Scientist: The target is a blue (type 1) copper domain-containing protein, or one domain of it: MLQTNVTVNIEKFSFPVEVRVKKGTTVTWTNRDSAGHTVTSDAGAFGSALLDTGSSFSFTFDTVGRFPYHCAPHPSMTGTVVVE

The starting nanobody, numbered sequentially, is: QVQLQESGGGLVQAGGSLRLSCAASGGTSSIRLTGWFRQAPGKEREFVAASGRRGGGTYYADSVRGRFTISRDNAKNTVYLEMNSLKPEDTAVYYCAATTKYLFRVSKPEGYDFWGQGTQVTVSS

Predicted structure:
């Protein structure tokens, strides 16, 4: 199966504002901060446990749409995955 | 009561591959995440990988990302760890672990409620 993989670093208490991917892409978030972070969908479509430094969370986006998310412990850290 | 049984360990040459299985039985409907830890002699148990149910995604430690793949078969209540490009440093007892918790530190053993007995993986040079 041909799937695109996209890597996102969580660093400096921030997510990229927007990541655009094709339907079926796996997005992997890797925590590069010393603080723990989550990748928590605003609408509940996905959610990670607390990622320690160096840990990664991956989710495959099979539905077209916009998927805003945040870090639960740091709610001002936000981003959006746009699936086309 | 949830029980976890590992299988698939063994001896393999460096550069080789193994597939570990963790079958869950008992009251498994409450399990939210199942994963793998490993422990080499004289070292602390370290996180390897985990798979969550329904939107819970997958997780990897930095040391195995790109070489190991975790997957699950919900019909069999089984989680698999495909280990590729194995190195002697991967030699350890591999433990399956599962949790019913929603918020916990994925890499910390304290977050996991159930543990298997372990399966030995030995990677020779």

Colleague: Every structure and effect we discuss is a computed prediction, not a measurement.

Scientist: Does Arg105→Trp in the binder's CDR3 hurt or help predicted binding?

Colleague: It helps greatly, and becomes the baseline. The arginine lies against the target's Leu50 and forms a salt bridge with its Asp52. Tryptophan gives up that bridge but spreads over the target's loop residues Gly36, Leu50, Leu51 and Asp52, while the binder's Leu103 also reaches Leu50. A broad ring seems to suit this partly nonpolar patch better than a charge.

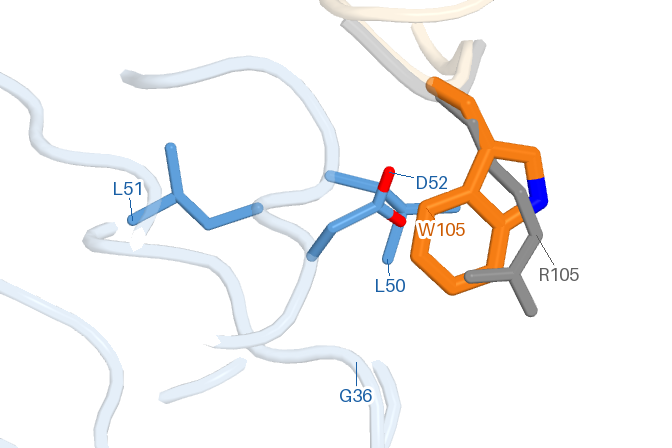
Arg105→Trp beside the target's Gly36, Leu50, Leu51 and Asp52, with the old side chain gray, the new one orange and target residues blue. Dashes in these pictures mark polar contacts in a single prediction; a bond that most other predictions lack is treated as absent in the text.

Scientist: Is binding preserved with Gly56→Met in CDR2?

Colleague: Yes, essentially preserved in the prediction, so the baseline stays. Glycine only grazes the target's Gly47 and Phe57. Methionine extends toward its Ser48 and Ala49 too, but settles firmly on nothing.

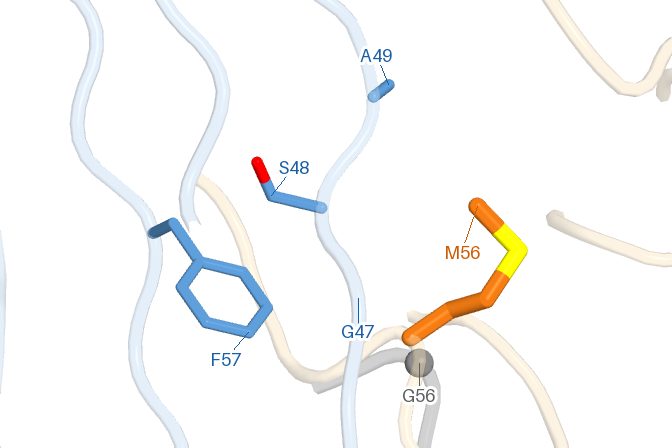
Gly56→Met near the target's Gly47, Ser48, Ala49 and Phe57.

Scientist: Does Thr58→Arg, also in CDR2, improve the fit?

Colleague: No, predicted binding worsens, and the change is dropped. Either residue makes a backbone hydrogen bond with Ser58 in a target strand, so the contacts don't explain the loss.

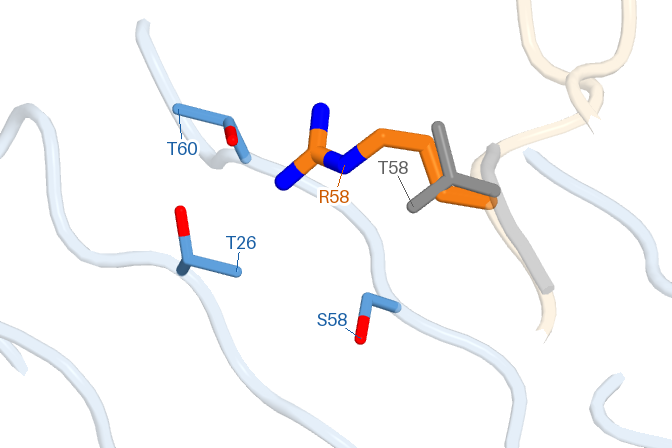
Thr58→Arg near the target's Thr26, Ser58 and Thr60.

Scientist: What about Gly55→Gln + Gly56→Met + Thr58→Arg + Ser107→Ala: does that hurt or help?

Colleague: It helps predicted binding, and all four changes enter the baseline. In CDR2, Gln55 keeps the backbone bond to the target's Gly47 and adds packing on its Ala45 and Phe46. Met56 still touches only lightly, and Arg58 keeps its backbone bond. In CDR3, Ala107 lacks serine's hydroxyl but rests on the target's Asp52 and bonds to it through the backbone. The binder's framework also draws in, with Asp62 bonding to the target's Gly54 backbone and Arg65 leaning on its Ser56. Glutamine's added reach may contribute, but no single change can take the credit.

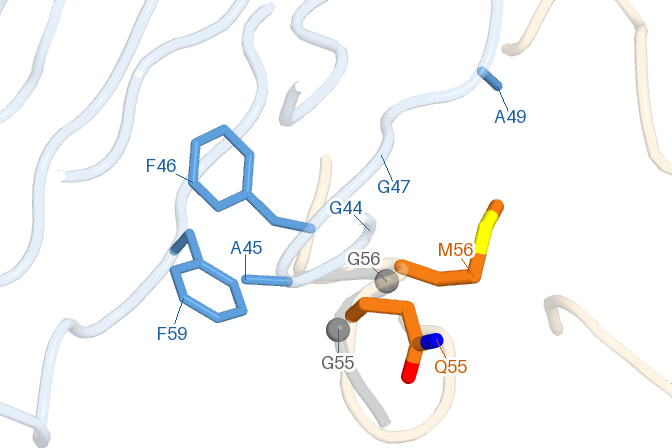
Gly55→Gln and Gly56→Met with the target's Gly44, Ala45, Phe46, Gly47, Ala49 and Phe59.

Scientist: Does binding survive Phe104→Ala in CDR3?

Colleague: It is predicted to be reduced, so phenylalanine stays. The backbone bond to the target's Leu50 remains, but the ring's packing on its Ala49 goes. Farther off, the binder's Gln55 loses the target's Phe46, and its Arg65 loses a bond to the target's Gly54. The ring may help seat the whole binder.

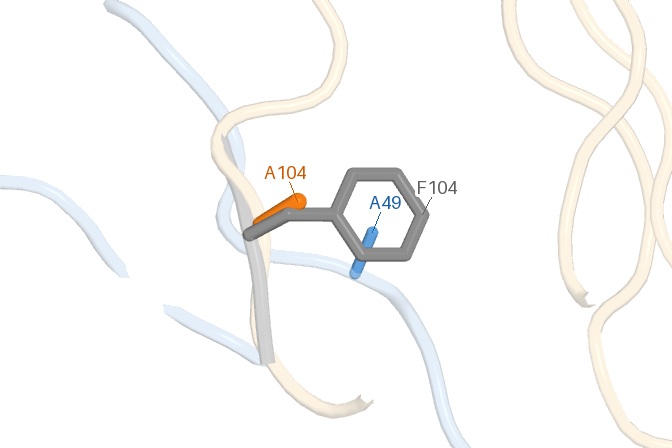
Phe104→Ala beside the target's Ala49.

Scientist: Does Gly57→Ala in CDR2 make the surfaces more complementary?

Colleague: No, predicted binding worsens sharply, and the candidate has no reliable placement on the target. The glycine, which we keep, only brushes the target's Phe57 and Ser58. Perhaps a methyl group has no room there, or the loop needs backbone angles that glycine adopts most easily.

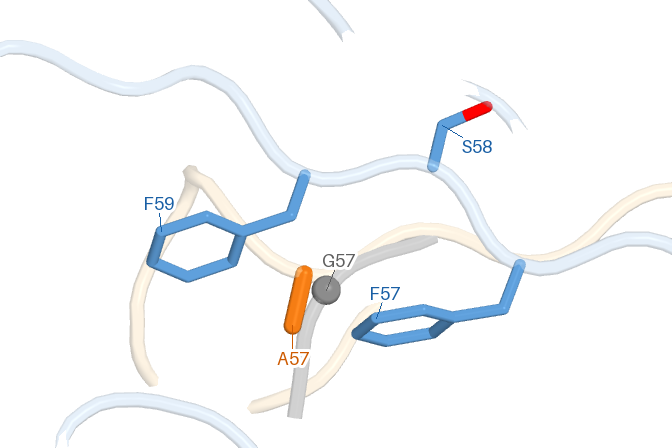
Gly57→Ala near the target's Phe57, Ser58 and Phe59.

Scientist: Is Arg58→Lys expected to hurt or help?

Colleague: Neither, and the baseline stands. Lysine keeps the positive charge and the backbone bond to the target's Ser58. The binder's Arg65 loses its bond to the target's Gly54 backbone, at no evident cost.

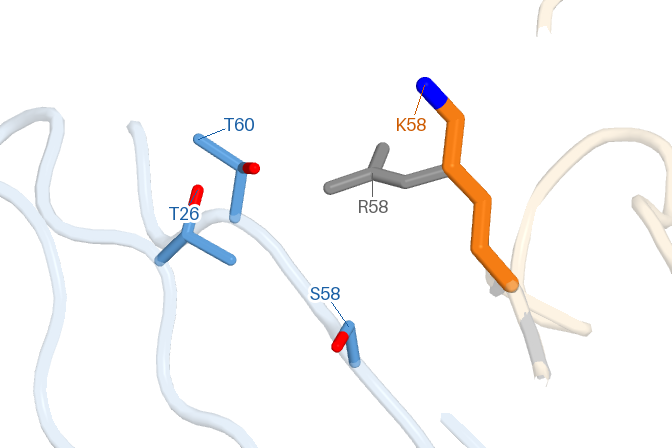
Arg58→Lys near the target's Thr26, Ser58 and Thr60.

Scientist: And is binding preserved with Arg58→Leu?

Colleague: Yes, it is predicted to be about the same, and arginine stays. The same backbone bond forms with an uncharged side chain, which suggests the main chain does the work here. That still leaves the earlier preference for threonine unexplained.

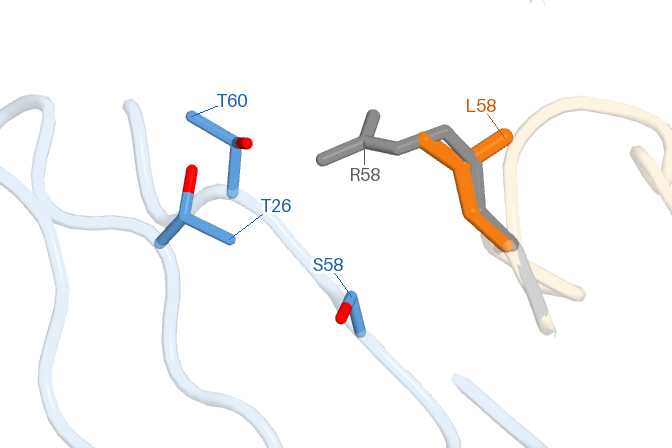
Arg58→Leu near the target's Thr26, Ser58 and Thr60.

Scientist: Does Met56→Gly + Arg58→Thr + Lys101→Asp + Trp105→Pro improve the fit?

Colleague: No, predicted binding is much worse, and none is kept. Pro105 touches the target's Leu50 and Asp52 but misses its Gly36 and Leu51, which tryptophan covers. The binder's Phe104 loses both its packing on the target's Ala49 and its backbone bond to Leu50, although the binder's Tyr102 moves onto Ala49. Its Arg65 also stops packing on the target's Ser56. Binder positions 56 and 58 keep similar contacts, and 101 has no stable contact either way. Proline may distort CDR3, but the changes aren't separated.

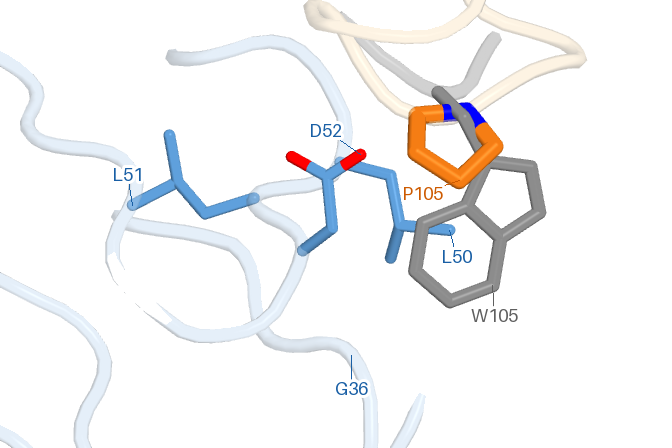
Trp105→Pro with the target's Gly36, Leu50, Leu51 and Asp52.

Scientist: Would Tyr59→Leu in CDR2 hurt or help?

Colleague: It hurts predicted binding badly, leaving no dependable bound arrangement, so tyrosine stays. Its ring nestles among the target's Ser48, Ala49, Leu51 and Phe57, and it hydrogen-bonds to the Ala49 backbone. Leucine is nonpolar but has neither the flat ring nor the hydroxyl, so hydrophobicity alone seems insufficient.

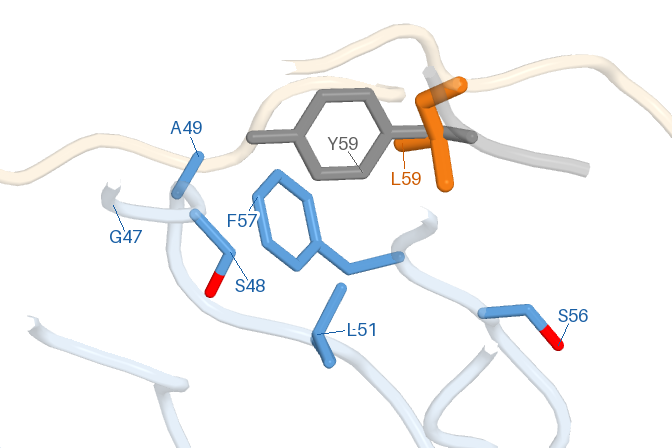
Tyr59→Leu with the target's Gly47, Ser48, Ala49, Leu51, Ser56 and Phe57.

Scientist: Is binding preserved with Leu103→His in CDR3?

Colleague: Preserved and improved, by prediction, so His103 joins the baseline. Leucine packs on the target's Leu50, whereas histidine makes no lasting target contact. The contacts don't account for the gain, though a more polar residue might sit better in solvent or favor a useful loop shape.

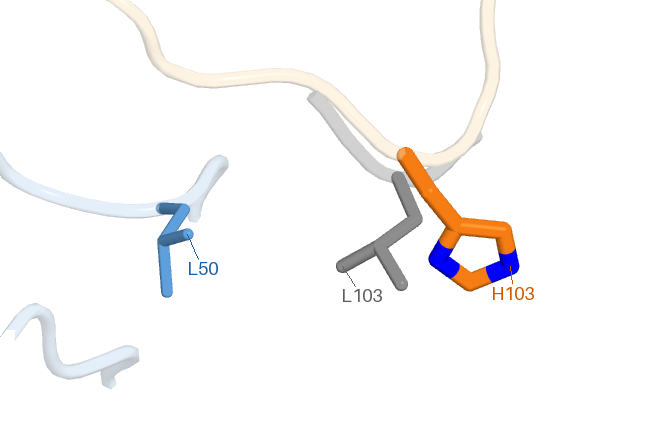
Leu103→His near the target's Leu50.

Scientist: Does Tyr59→Asp improve complementarity?

Colleague: No, predicted binding drops steeply, with no trustworthy model of the complex, and the baseline holds. Aspartate is probably too short to replace tyrosine's packing and hydrogen bond, and it would put a charge beside the target's nonpolar Leu51 and Phe57.

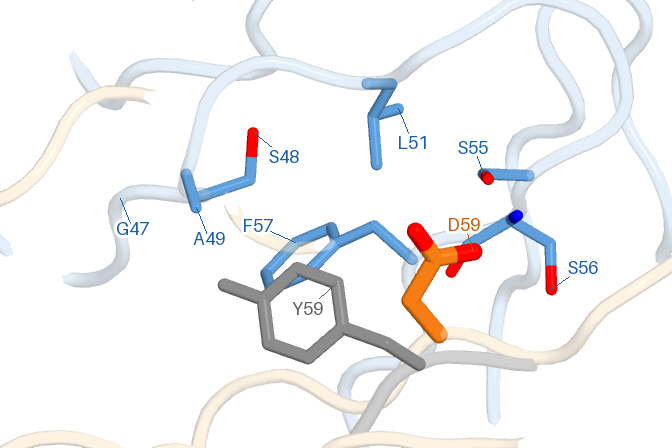
Tyr59→Asp laid onto the baseline's pose, with the target's Gly47, Ser48, Ala49, Leu51, Ser55, Ser56 and Phe57.

Scientist: Does Tyr59→Asn hurt or help?

Colleague: It hurts predicted binding severely and is set aside, again without a convincing placement. Asparagine is neutral, so charge can't be the whole problem. Leucine, aspartate and asparagine all lack tyrosine's ring and reach, which is the likelier explanation.

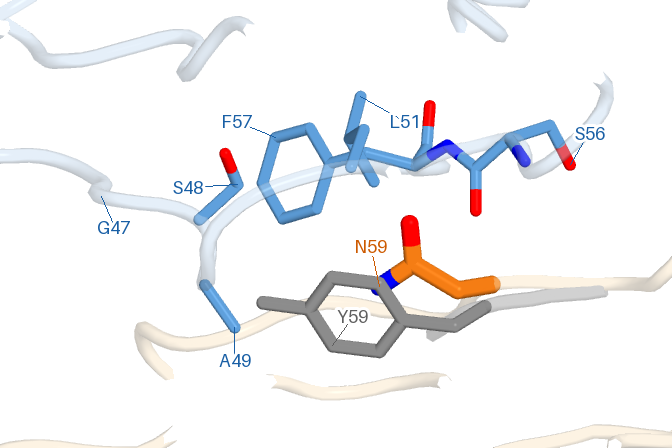
Tyr59→Asn laid onto the baseline's pose, with the target's Gly47, Ser48, Ala49, Leu51, Ser56 and Phe57.

Scientist: Is binding maintained with Gln55→Gly + Gly57→Ala + Arg58→Thr + Phe104→Gly?

Colleague: No, it is predicted to be greatly reduced, with the binder's position uncertain, so nothing carries forward. The candidate removes the glutamine that packs on the target's Ala45 and Phe46 and now bonds to its Gly44 backbone, along with the ring on its Ala49. But Gly57→Ala alone already unsettles the complex, so we learn little about the other changes.

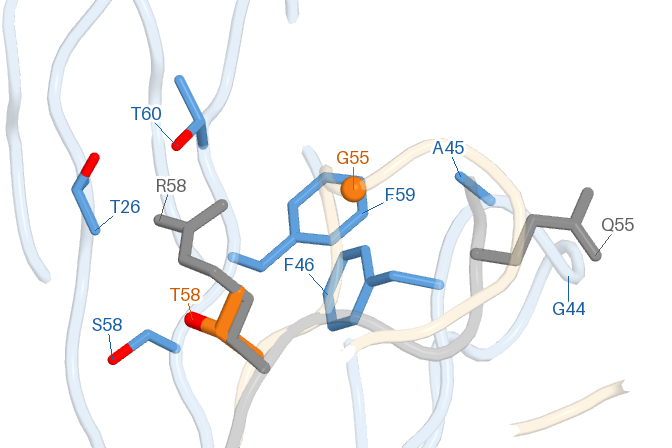
Arg58→Thr and Gln55→Gly with the target's Thr26, Gly44, Ala45, Phe46, Ser58, Phe59 and Thr60.

Scientist: Does Met56→Gly by itself improve the fit?

Colleague: No, predicted binding worsens, so methionine stays. It only skims the target's Gly47, Ala49 and Phe57, and glycine loses just the touch on Ala49, which hardly explains the result. Since adding methionine was neutral earlier, its value seems to depend on the changes made since.

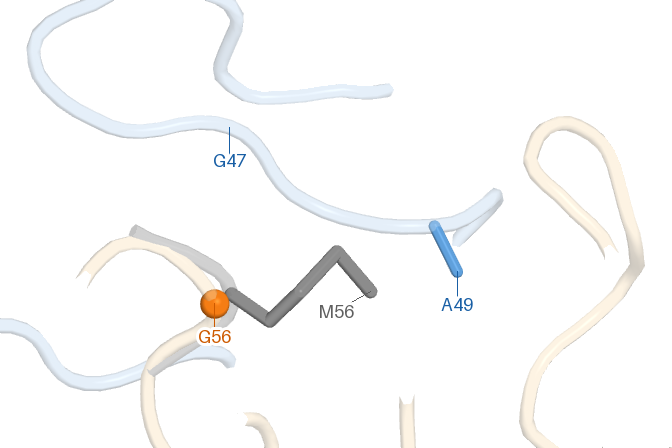
Met56→Gly near the target's Gly47 and Ala49.

Scientist: Does Phe104→Ser hurt or help?

Colleague: It hurts predicted binding a great deal and isn't adopted. Like alanine, serine keeps the backbone bond to the target's Leu50 but loses the packing on its Ala49. The binder's Met56 settles onto Ala49, evidently without compensating. Both small replacements point to a need for nonpolar bulk here.

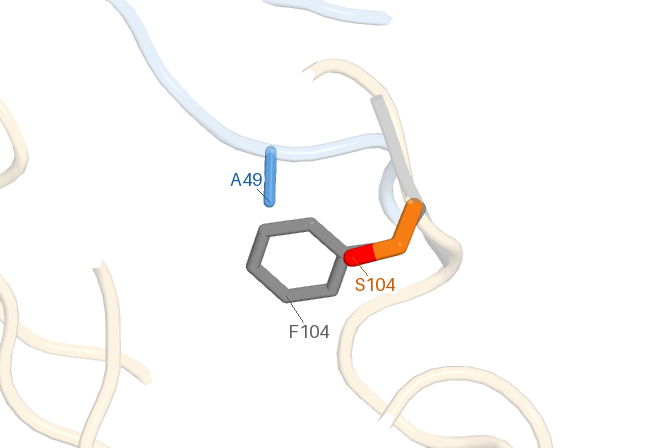
Phe104→Ser beside the target's Ala49.

Scientist: Is binding preserved with Met56→Ile + Tyr59→Leu + Trp105→Leu + Ala107→Arg?

Colleague: No, it is predicted to fall heavily, and no credible binding position emerges, so the baseline stays. The candidate gives up the binder's rings on both sides of the target's Leu51, reshapes position 56, and replaces the small alanine against the target's Asp52. Tyr59→Leu could account for this alone, so the others can't be judged individually.

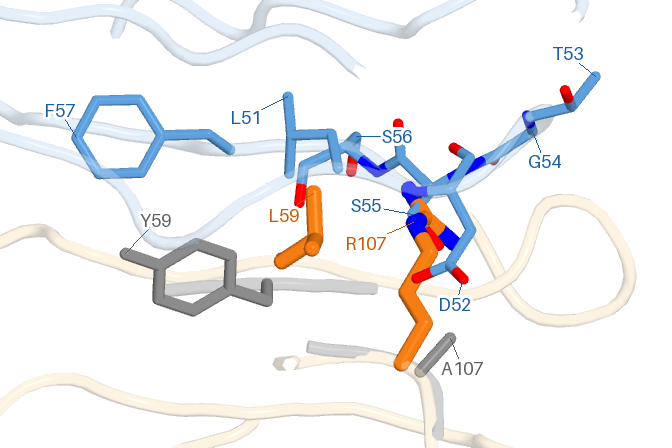
Tyr59→Leu and Ala107→Arg laid onto the baseline's pose, with the target's Leu51, Asp52, Thr53, Gly54, Ser55, Ser56 and Phe57.

Scientist: Which design comes out best overall?

Colleague: The one carrying Gly55→Gln + Gly56→Met + Thr58→Arg + Leu103→His + Arg105→Trp + Ser107→Ala. It is predicted to bind far better than the start, with a confidently modelled interface: QVQLQESGGGLVQAGGSLRLSCAASGGTSSIRLTGWFRQAPGKEREFVAASGRRQMGRYYADSVRGRFTISRDNAKNTVYLEMNSLKPEDTAVYYCAATTKYHFWVAKPEGYDFWGQGTQVTVSS

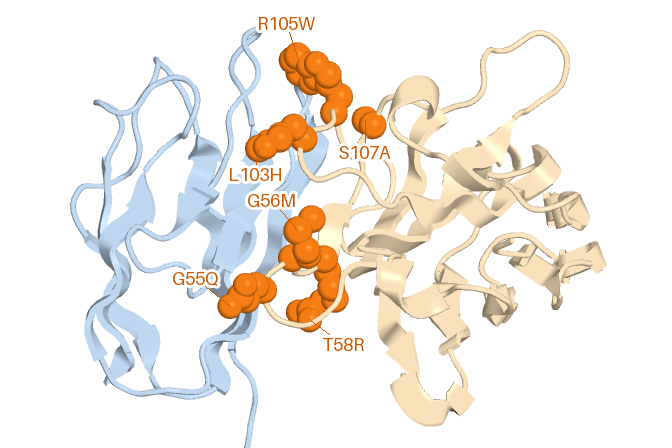
The whole final complex, with the target pale blue, the binder pale orange and side chains that differ from the start as orange spheres.

Scientist: So what does this target want from a binder?

Colleague: The predictions favor aromatic side chains around the target's Ala49 to Asp52 loop. The binder's Tyr59 fits between that loop and the target's Phe57, its Phe104 covers Ala49, and its Trp105 spans Gly36 and Leu50 to Asp52.

Backbone hydrogen bonds line up the rest: binder positions 55, 58 and 60 pair with the target's Gly47, Ser58 and Ser56, and binder positions 104 and 106 with its Leu50. At the edges, the binder's Asp62 and Lys108 form salt bridges with the target's Arg32 and Asp52, though neither is tested by a change.

The predictions also favor glycine at binder position 57, histidine over leucine at 103, and methionine over glycine at 56 in the final setting. Gln55 and Ala107 are supported only as part of a group, while position 58 accepts arginine, lysine or leucine about equally. What they disfavor is adding even a methyl group at 57, or trading the rings at 59 and 104 for smaller side chains.